# Side-chain changes in a minibinder against a cofactor biosynthesis domain

The starting design is a helical minibinder of 86 residues that lies across a set of surface loops. These belong to a dinitrogenase iron-molybdenum cofactor biosynthesis domain-containing protein from unclassified Syntrophaceae.

Target sequence: MRRIAVCQLAGRIAPLYDTTPEFVVFSIDDKGRVLERWTLNVGSMTSAEQTAMLGQLGVELVICGGAKQECQCHLREHNIRFIDNVIGNVEDAVARCLEGNLRSGEVIN

Starting binder: RSERFIKLYEEAKQELIKNGFSENDAAEFLESAIQFLANGSVDPDEWDAFVRRILKKLGIPPSKEVVRIALEILKRFYEFFEEENQ

This is the structural model for those sequences.
């Protein structure tokens, strides 16, 4: 089982990692099927705290908007990969990610 | 902090909608603008070109009033980021 977390603001990818109010967490099986989808509120956490929590949850990949160098460093320290500067709906981004078609900087319509 | 950013974002989105943006276009403009400011360009001389580029992509005519409002919104987010560095 693999976990992917997506920064969310009102159904769209939150524009900044460090101010995201929440993550949508997707648990994915070996065949790429979504087993679980739930929301983690992080609005009261620091950037370092939210990243440590993602690490404790076994998140391997973050899909986000802008992520400044400090946030990128925290993610790398926890062995969490990231696809940043994504614009669009959370569900569409996850679908492209699971198809292997999501890249940093992508604008999804 | 998260609350203050979200309030600024929603206020800016509603202002764009009042000025002819669809909800999706307003969201895309704001997300693009925030990323533009966060990813390195803080030079105001580059802001006009950025605004006009995004408006063209969205198919929104760059009237004087729309460009003025878009630039004012960029300034609000720039000032938000400057306050964080203090």
């Amino acid at each position: 089982m693999r976990r992917i977390a997506v920064c969310q603001l009102a159904g769209r990818i939150a524009p900044l990692y460090d101010t995201t109010p929440e993550f949508v967490v997707f648990s994915i099986d070996d065949k790429g099927r979504v087993l679980e989808r739930w929301t983690l509120n992080v609005g009261s956490m620091t950037s370092a705290e939210q990243t440590a929590m993602l690490g404790q949850l076994g998140v391997e990949l973050v899909i986000c908007g802008g992520a400044k160098q400090e946030c990128q460093c925290h993610l790398r320290e926890h062995n969490i990969r990231f696809i940043d500067n994504v614009i669009g709906n959370v569900e569409d981004a996850v679908a492209r990610c699971l198809e292997g078609n999501l890249r940093s900087g992508e604008v999804i319509n | 902090r998260s609350e203050r950013f979200i309030k600024l974002y929603e206020e800016a989105k509603q202002e764009l909608i009042k000025n002819g943006f669809s909800e999706n276009d307003a969201a895309e403009f704001l997300e693009s603008a925030i990323q533009f400011l966060a990813n390195g360009s803080v030079d105001p001389d580059e802001w006009d070109a950025f605004v006009r580029r995004i408006l063209k992509k969205l198919g929104i005519p760059p009237s004087k009033e729309v460009v003025r409002i878009a630039l004012e919104i960029l300034k609000r987010f720039y000032e938000f980021f400057e306050e964080e560095n203090q």

On the binder's first helix, Ser2, Phe5, Ile6 and Tyr9 meet a patch formed by target Leu9, Pro15, Leu16, Thr19 and Pro21. The second helix runs past target Arg12, Pro15, Leu16, Asn85 and Ile87, ending its contacts with a hydrogen bond from binder Asn39 to target Asn85. The fourth helix rests Phe81 on target Leu16.

The structures and binding effects described here are plausible, but all are computed and none is measured. Each mutant is made from the best design so far, the incumbent, and compared with it.

## The second helix and target Arg12

The first mutant combines A27V, E28R and A38E. Binder Ala27 rests on target Arg12, Glu28 grazes target Arg12, Ile87, Val107 and Asn109, and Ala38 brushes target Leu16. The predicted verdict is a severely impaired binder. No reliable complex emerges, so the cause is uncertain, although positive charge near the target's arginine or negative charge near its leucine could contribute.

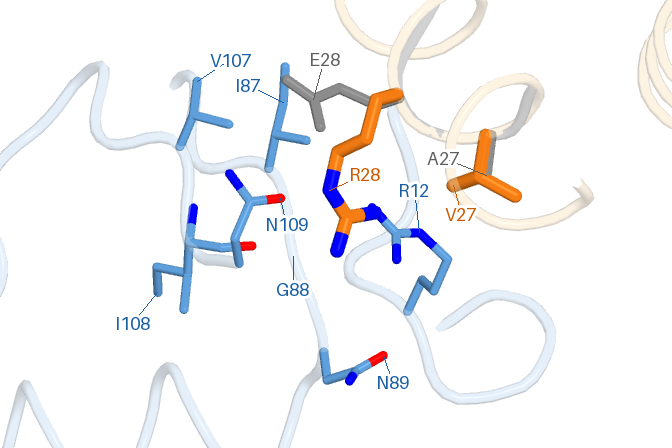
E28R and A27V, laid onto the earlier pose near target Arg12, Ile87 and Val107, with old side chains gray, new ones orange and target residues blue. Only one of the repeated predictions is pictured each time, with dashes for its possible hydrogen bonds; the discussion ignores those that don't recur across predictions.

E31L replaces a glutamate that forms a salt bridge with target Arg12 and lies against target Pro15 and Ile87. With this change, predicted binding weakens sharply. The binder finds no dependable placement. Leucine could suit the nonpolar neighbors but cannot pair with arginine, which suggests that packing alone is insufficient here.

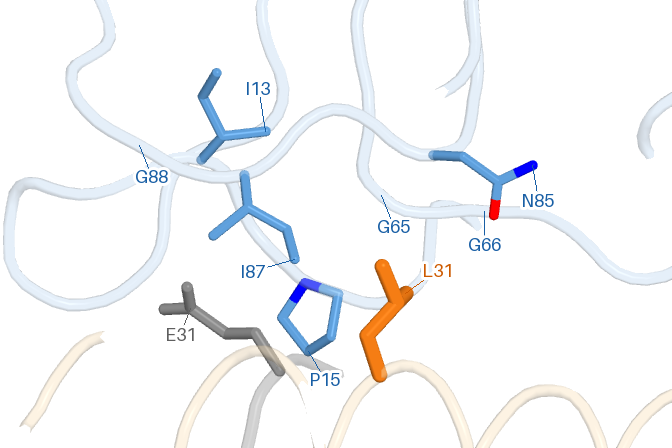
E31L among target Ile13, Pro15 and Ile87.

E28K reverses the charge of the glutamate at the edge of this site. Where it is made, computed affinity is preserved. Lys28 hydrogen-bonds to target Asn109, and binder Asn24 gains a hydrogen bond to target Arg12. These bonds bring no net advantage, perhaps because they are exposed to water, and the starting design remains the incumbent.

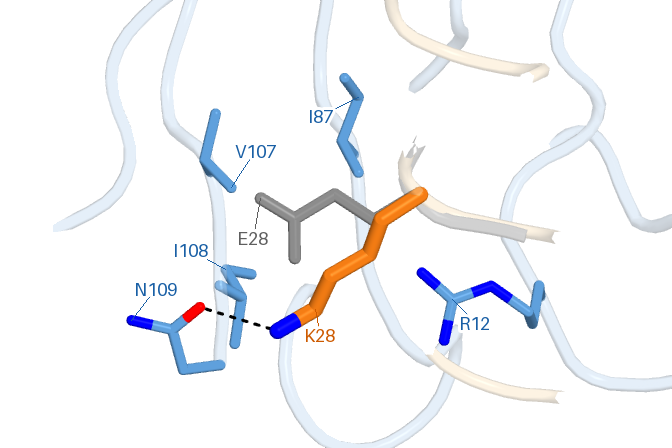
E28K beside target Arg12, Val107 and Asn109.

## The first helix and its neighbors

S2T alters a serine that hydrogen-bonds to the backbone of target Thr19. The prediction is an improved binder. Thr2 packs against target Thr19, Pro21 and Gly43, probably because its extra methyl group fills space that serine leaves open. This mutant becomes the incumbent.

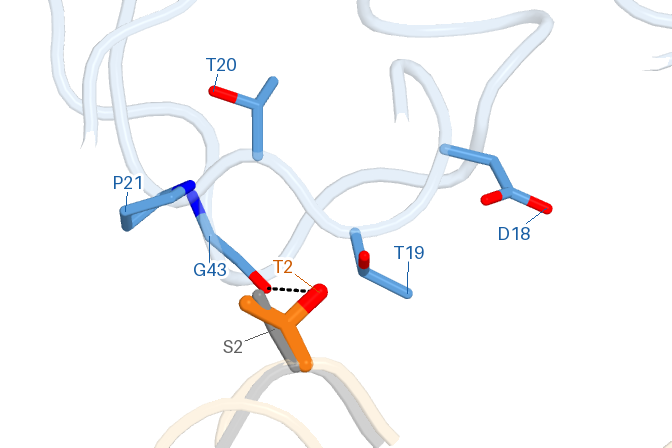
S2T beside target Thr19, Pro21 and Gly43.

E31Y and Q35M together replace the partner of target Arg12 and a glutamine lying on target Asn85. With both, modelled binding falls steeply. No convincing complex forms. Loss of the salt bridge would be explanation enough, given E31L, so little can be said about the methionine.

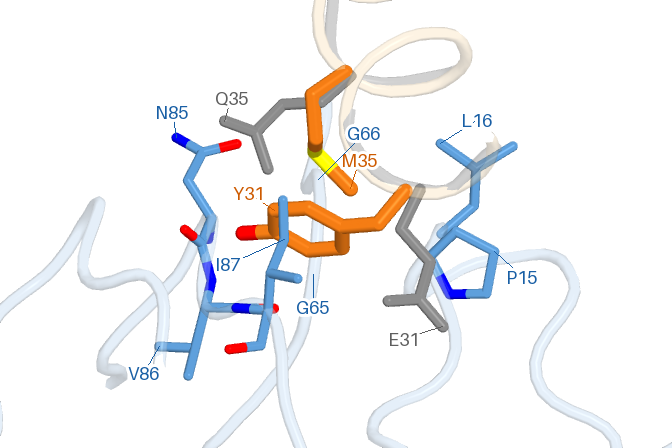
E31Y and Q35M, laid onto the earlier pose near target Pro15, Asn85 and Ile87.

The next mutant carries T2Y, Y9N and K57Y. Binder Thr2 sits against target Thr19, Pro21 and Gly43, Tyr9 covers target Leu9 and Pro15, and Lys57 just reaches target Val107. Its expected affinity drops a long way. The binder's position becomes uncertain. A ring may crowd position 2, and asparagine may leave the nonpolar patch uncovered, but the effects cannot be separated.

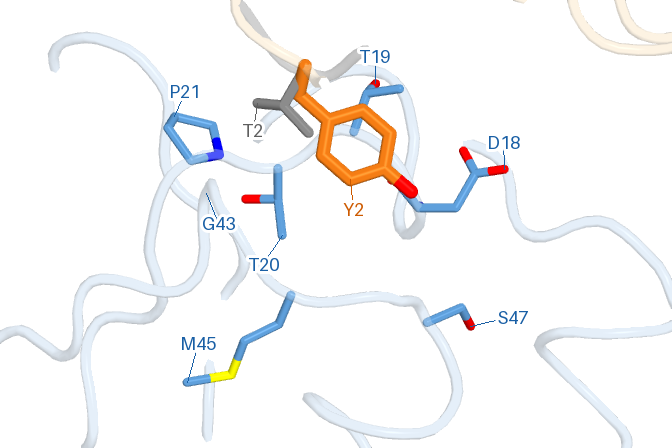
T2Y, laid onto the earlier pose near target Thr19, Pro21 and Gly43.

T2A, A27P and E28R change the same threonine and the alanine and glutamate beside target Arg12. This binder is predicted to be impaired. Ala2 keeps target Thr19 and Gly43 but loses Pro21, and binder Ile6 leaves target Leu9. Pro27 still touches target Arg12, while Arg28 brings a like charge close to it. Thinner packing, repulsion and proline's strain on a helix are all possible causes.

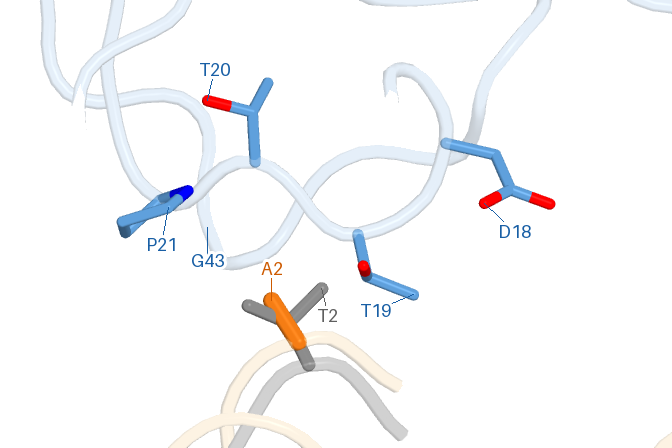
T2A beside target Thr19, Pro21 and Gly43.

## Charged positions along the interface

R1E, E31A and Q35E come together. Binder Arg1 pairs with target Asp18 and lies near target Lys68, Glu31 pairs with target Arg12, and Gln35 touches target Asn85. With these changes, predicted binding is much weaker. There is no trustworthy pose to inspect, but the partners of both salt bridges are gone, and Glu1 might repel the target's aspartate.

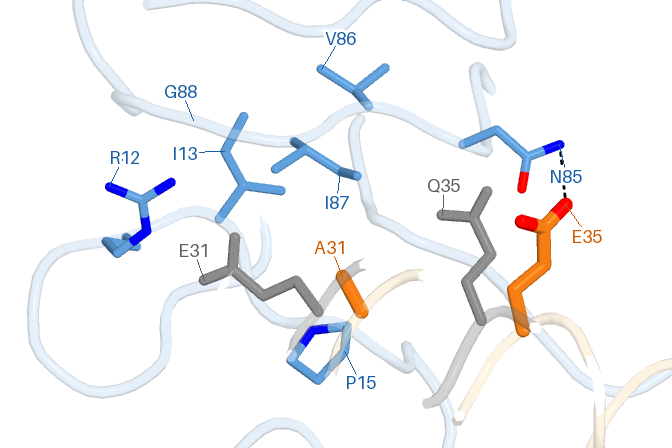
E31A and Q35E near target Arg12, Asn85 and Ile87.

E31R alone reverses the charge facing target Arg12, on a side chain that also touches target Ile87. Computed affinity plunges. Again no secure placement is found, as might be expected when an attractive pair becomes two neighboring positive charges.

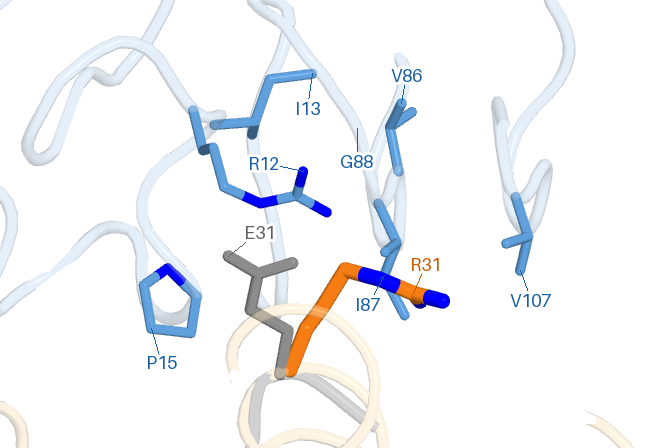
E31R, laid onto the earlier pose near target Arg12, Pro15 and Ile87.

## Around target Pro15 and Leu16

T2P, F5Y and A38S replace the threonine by target Thr19, Pro21 and Gly43, the phenylalanine on target Pro15, Leu16 and Thr19, and the alanine skimming target Leu16. The computed verdict is an equivalent binder. Pro2 keeps only target Gly43, Tyr5 lies on target Leu9 and Thr19, and Ser38 meets target Leu16. Binder Glu28 and Gln35 gain packing, while Ile6 and Tyr9 lose some and the Arg1 salt bridge disappears. Gains and losses appear to cancel, and the incumbent stays.

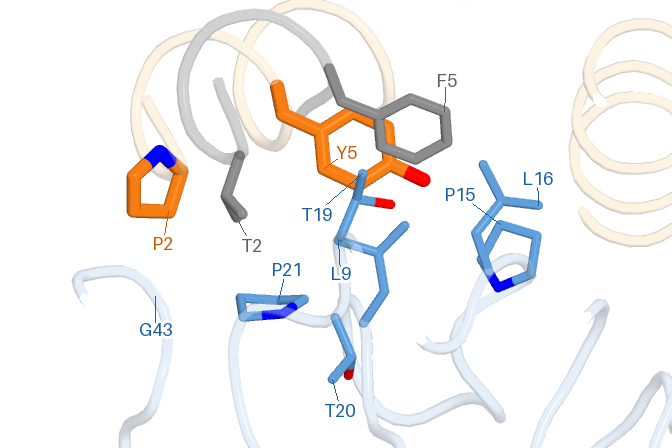
F5Y and T2P among target Leu9, Pro15, Thr19 and Gly43.

Q35I replaces the glutamine on target Asn85, and L74A shortens a leucine with no lasting target contact. With the pair, predicted binding improves. Ile35 packs on target Gly65, Asn85 and Ile87, while Ala74 stays clear of the target. Binder Glu28 gains target Val107, and Tyr9 loses target Pro15. Broader nonpolar packing at position 35 is a likely reason, though an indirect effect of L74A cannot be excluded. Both changes are carried forward.

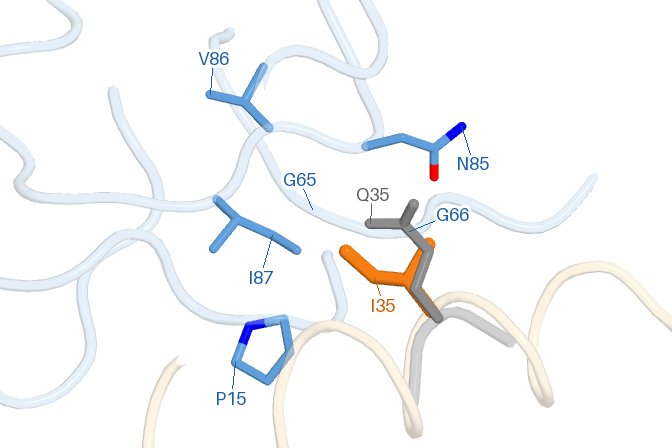
Q35I beside target Gly65, Asn85 and Ile87.

N24E and E31Q alter an asparagine that grazes target Arg12 and the glutamate that pairs with it. Where both are made, modelled affinity falls heavily. Glu24 remains peripheral. Gln31 still packs on target Arg12, Pro15 and Ile87, and hydrogen-bonds to Arg12 and the Ile13 backbone. Binder Arg1 and Tyr9 gain contacts, while Glu28 loses target Val107. Although E31Q is not isolated, the result suggests that neutral hydrogen bonds cannot replace the charge.

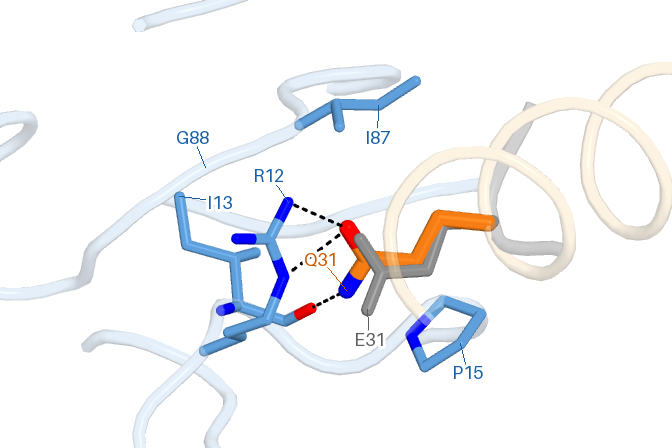
E31Q beside target Arg12, Ile13, Pro15 and Ile87.

## The fourth helix and the nonpolar patch

F81Y adds a hydroxyl to the ring resting on target Leu16. The mutant is predicted to bind equivalently. Tyr81 makes no persistent target contact, and binder Arg1 gains a hydrogen bond to the backbone of target Asp18. The ring's contact therefore seems dispensable, and the change is not kept.

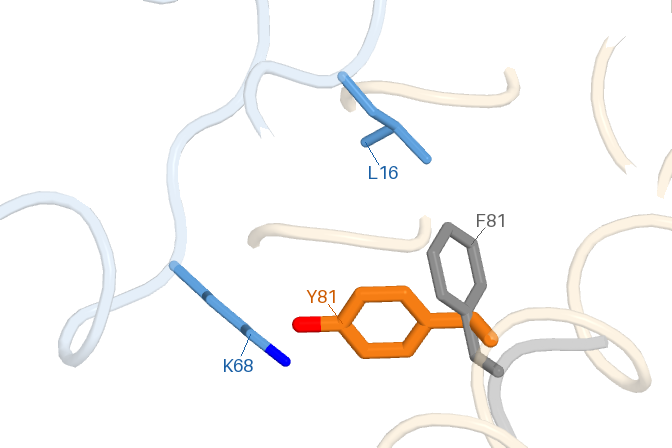
F81Y near target Leu16 and Lys68.

F5M, F81L and E84M replace the ring on target Pro15, Leu16 and Thr19, the ring on target Leu16, and a glutamate close to target Asp18. With all three, binding is expected to strengthen. Met5 keeps the same partners, Leu81 only brushes target Leu16, and Met84 packs on target Thr19. Trading charge repulsion for packing at position 84 is a plausible explanation, but no change is tested alone. This mutant becomes the incumbent.

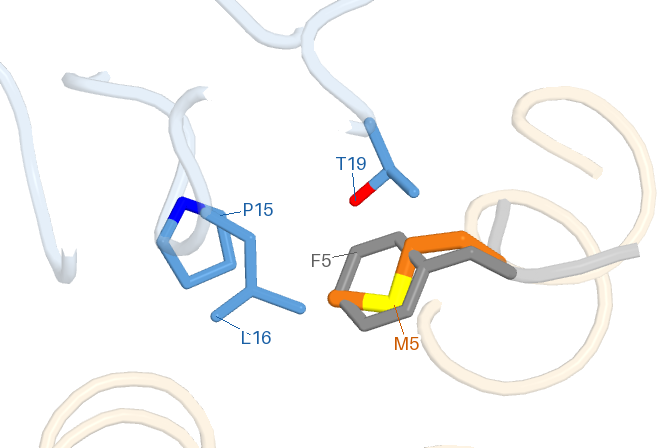
F5M against target Pro15, Leu16 and Thr19.

N24D, I34V and F36S affect the asparagine near target Arg12, an isoleucine on target Pro15 and Leu16, and a phenylalanine without steady target contact. Predicted affinity is essentially unchanged. Val34 retains both partners, Asp24 remains marginal and Ser36 stays off the target. The interface apparently tolerates a slightly smaller residue at position 34, but the incumbent stands.

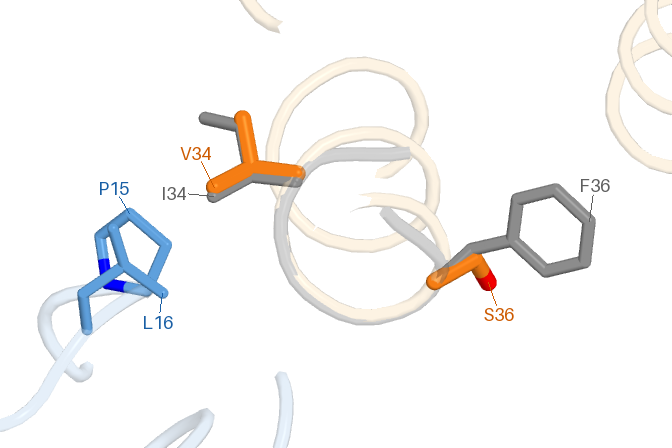
I34V and F36S, with target Pro15 and Leu16.

L81T replaces the leucine that lightly touches target Leu16. The prediction is a greatly impaired binder. Thr81 meets target Thr19, and the first helix shifts its contacts. Binder Thr2 loses target Thr19 and Gly43 and hydrogen-bonds to target Asn41, while binder Arg1 reaches the Gly43 backbone and Met5 touches target Pro21. Since Tyr81 was tolerated without contact, a large side chain here may matter mainly for supporting the binder's own helices.

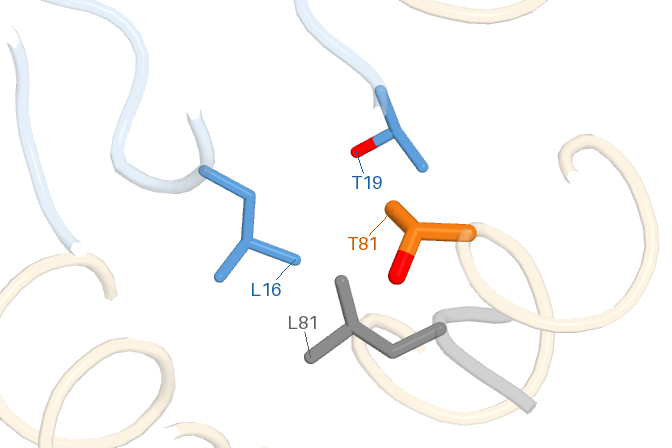
L81T near target Leu16 and Thr19, with the old binder laid onto the new pose.

## What the target favors

The best design carries S2T, F5M, Q35I, L74A, F81L and E84M. It has a confidently modelled interface and is predicted to bind far better than the start.

Final binder: RTERMIKLYEEAKQELIKNGFSENDAAEFLESAIIFLANGSVDPDEWDAFVRRILKKLGIPPSKEVVRIALEIAKRFYEFLEEMNQ

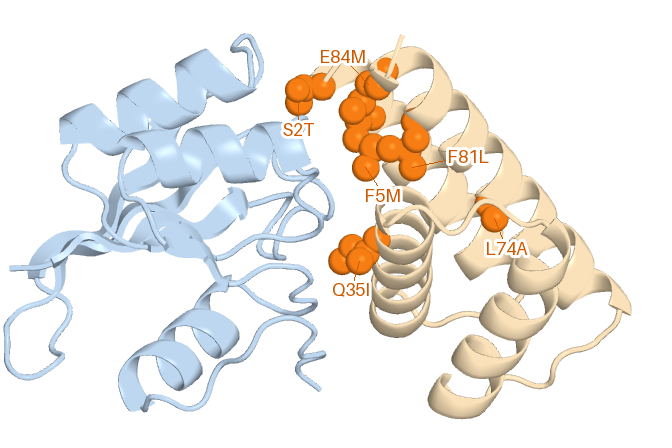
The final complex, with the target pale blue, the binder pale orange and side chains that differ from the start as orange spheres.

Above all, the predictions favor glutamate at binder position 31, paired with target Arg12 and packed against target Pro15 and Ile87. Every mutant that replaces it fares much worse. They also favor threonine at position 2, which in the final model packs on target Thr19, Pro21 and Gly43 and hydrogen-bonds to the Gly43 backbone.

Largely nonpolar side chains at binder positions 5, 6, 9 and 34 cover target Leu9, Pro15, Leu16 and Pro21. Isoleucine at 35 and methionine at 84 extend this packing, though each is supported only in combination. Binder Ala27 and Asn39 keep their contacts with target Arg12 and Asn85, but neither is tested alone.

The predictions argue most clearly against removing the negative charge at binder position 31 and against a small polar residue such as threonine at 81. Less firmly, they discourage a bulky ring at 2, arginine at 28 and an acidic side chain beside target Asp18.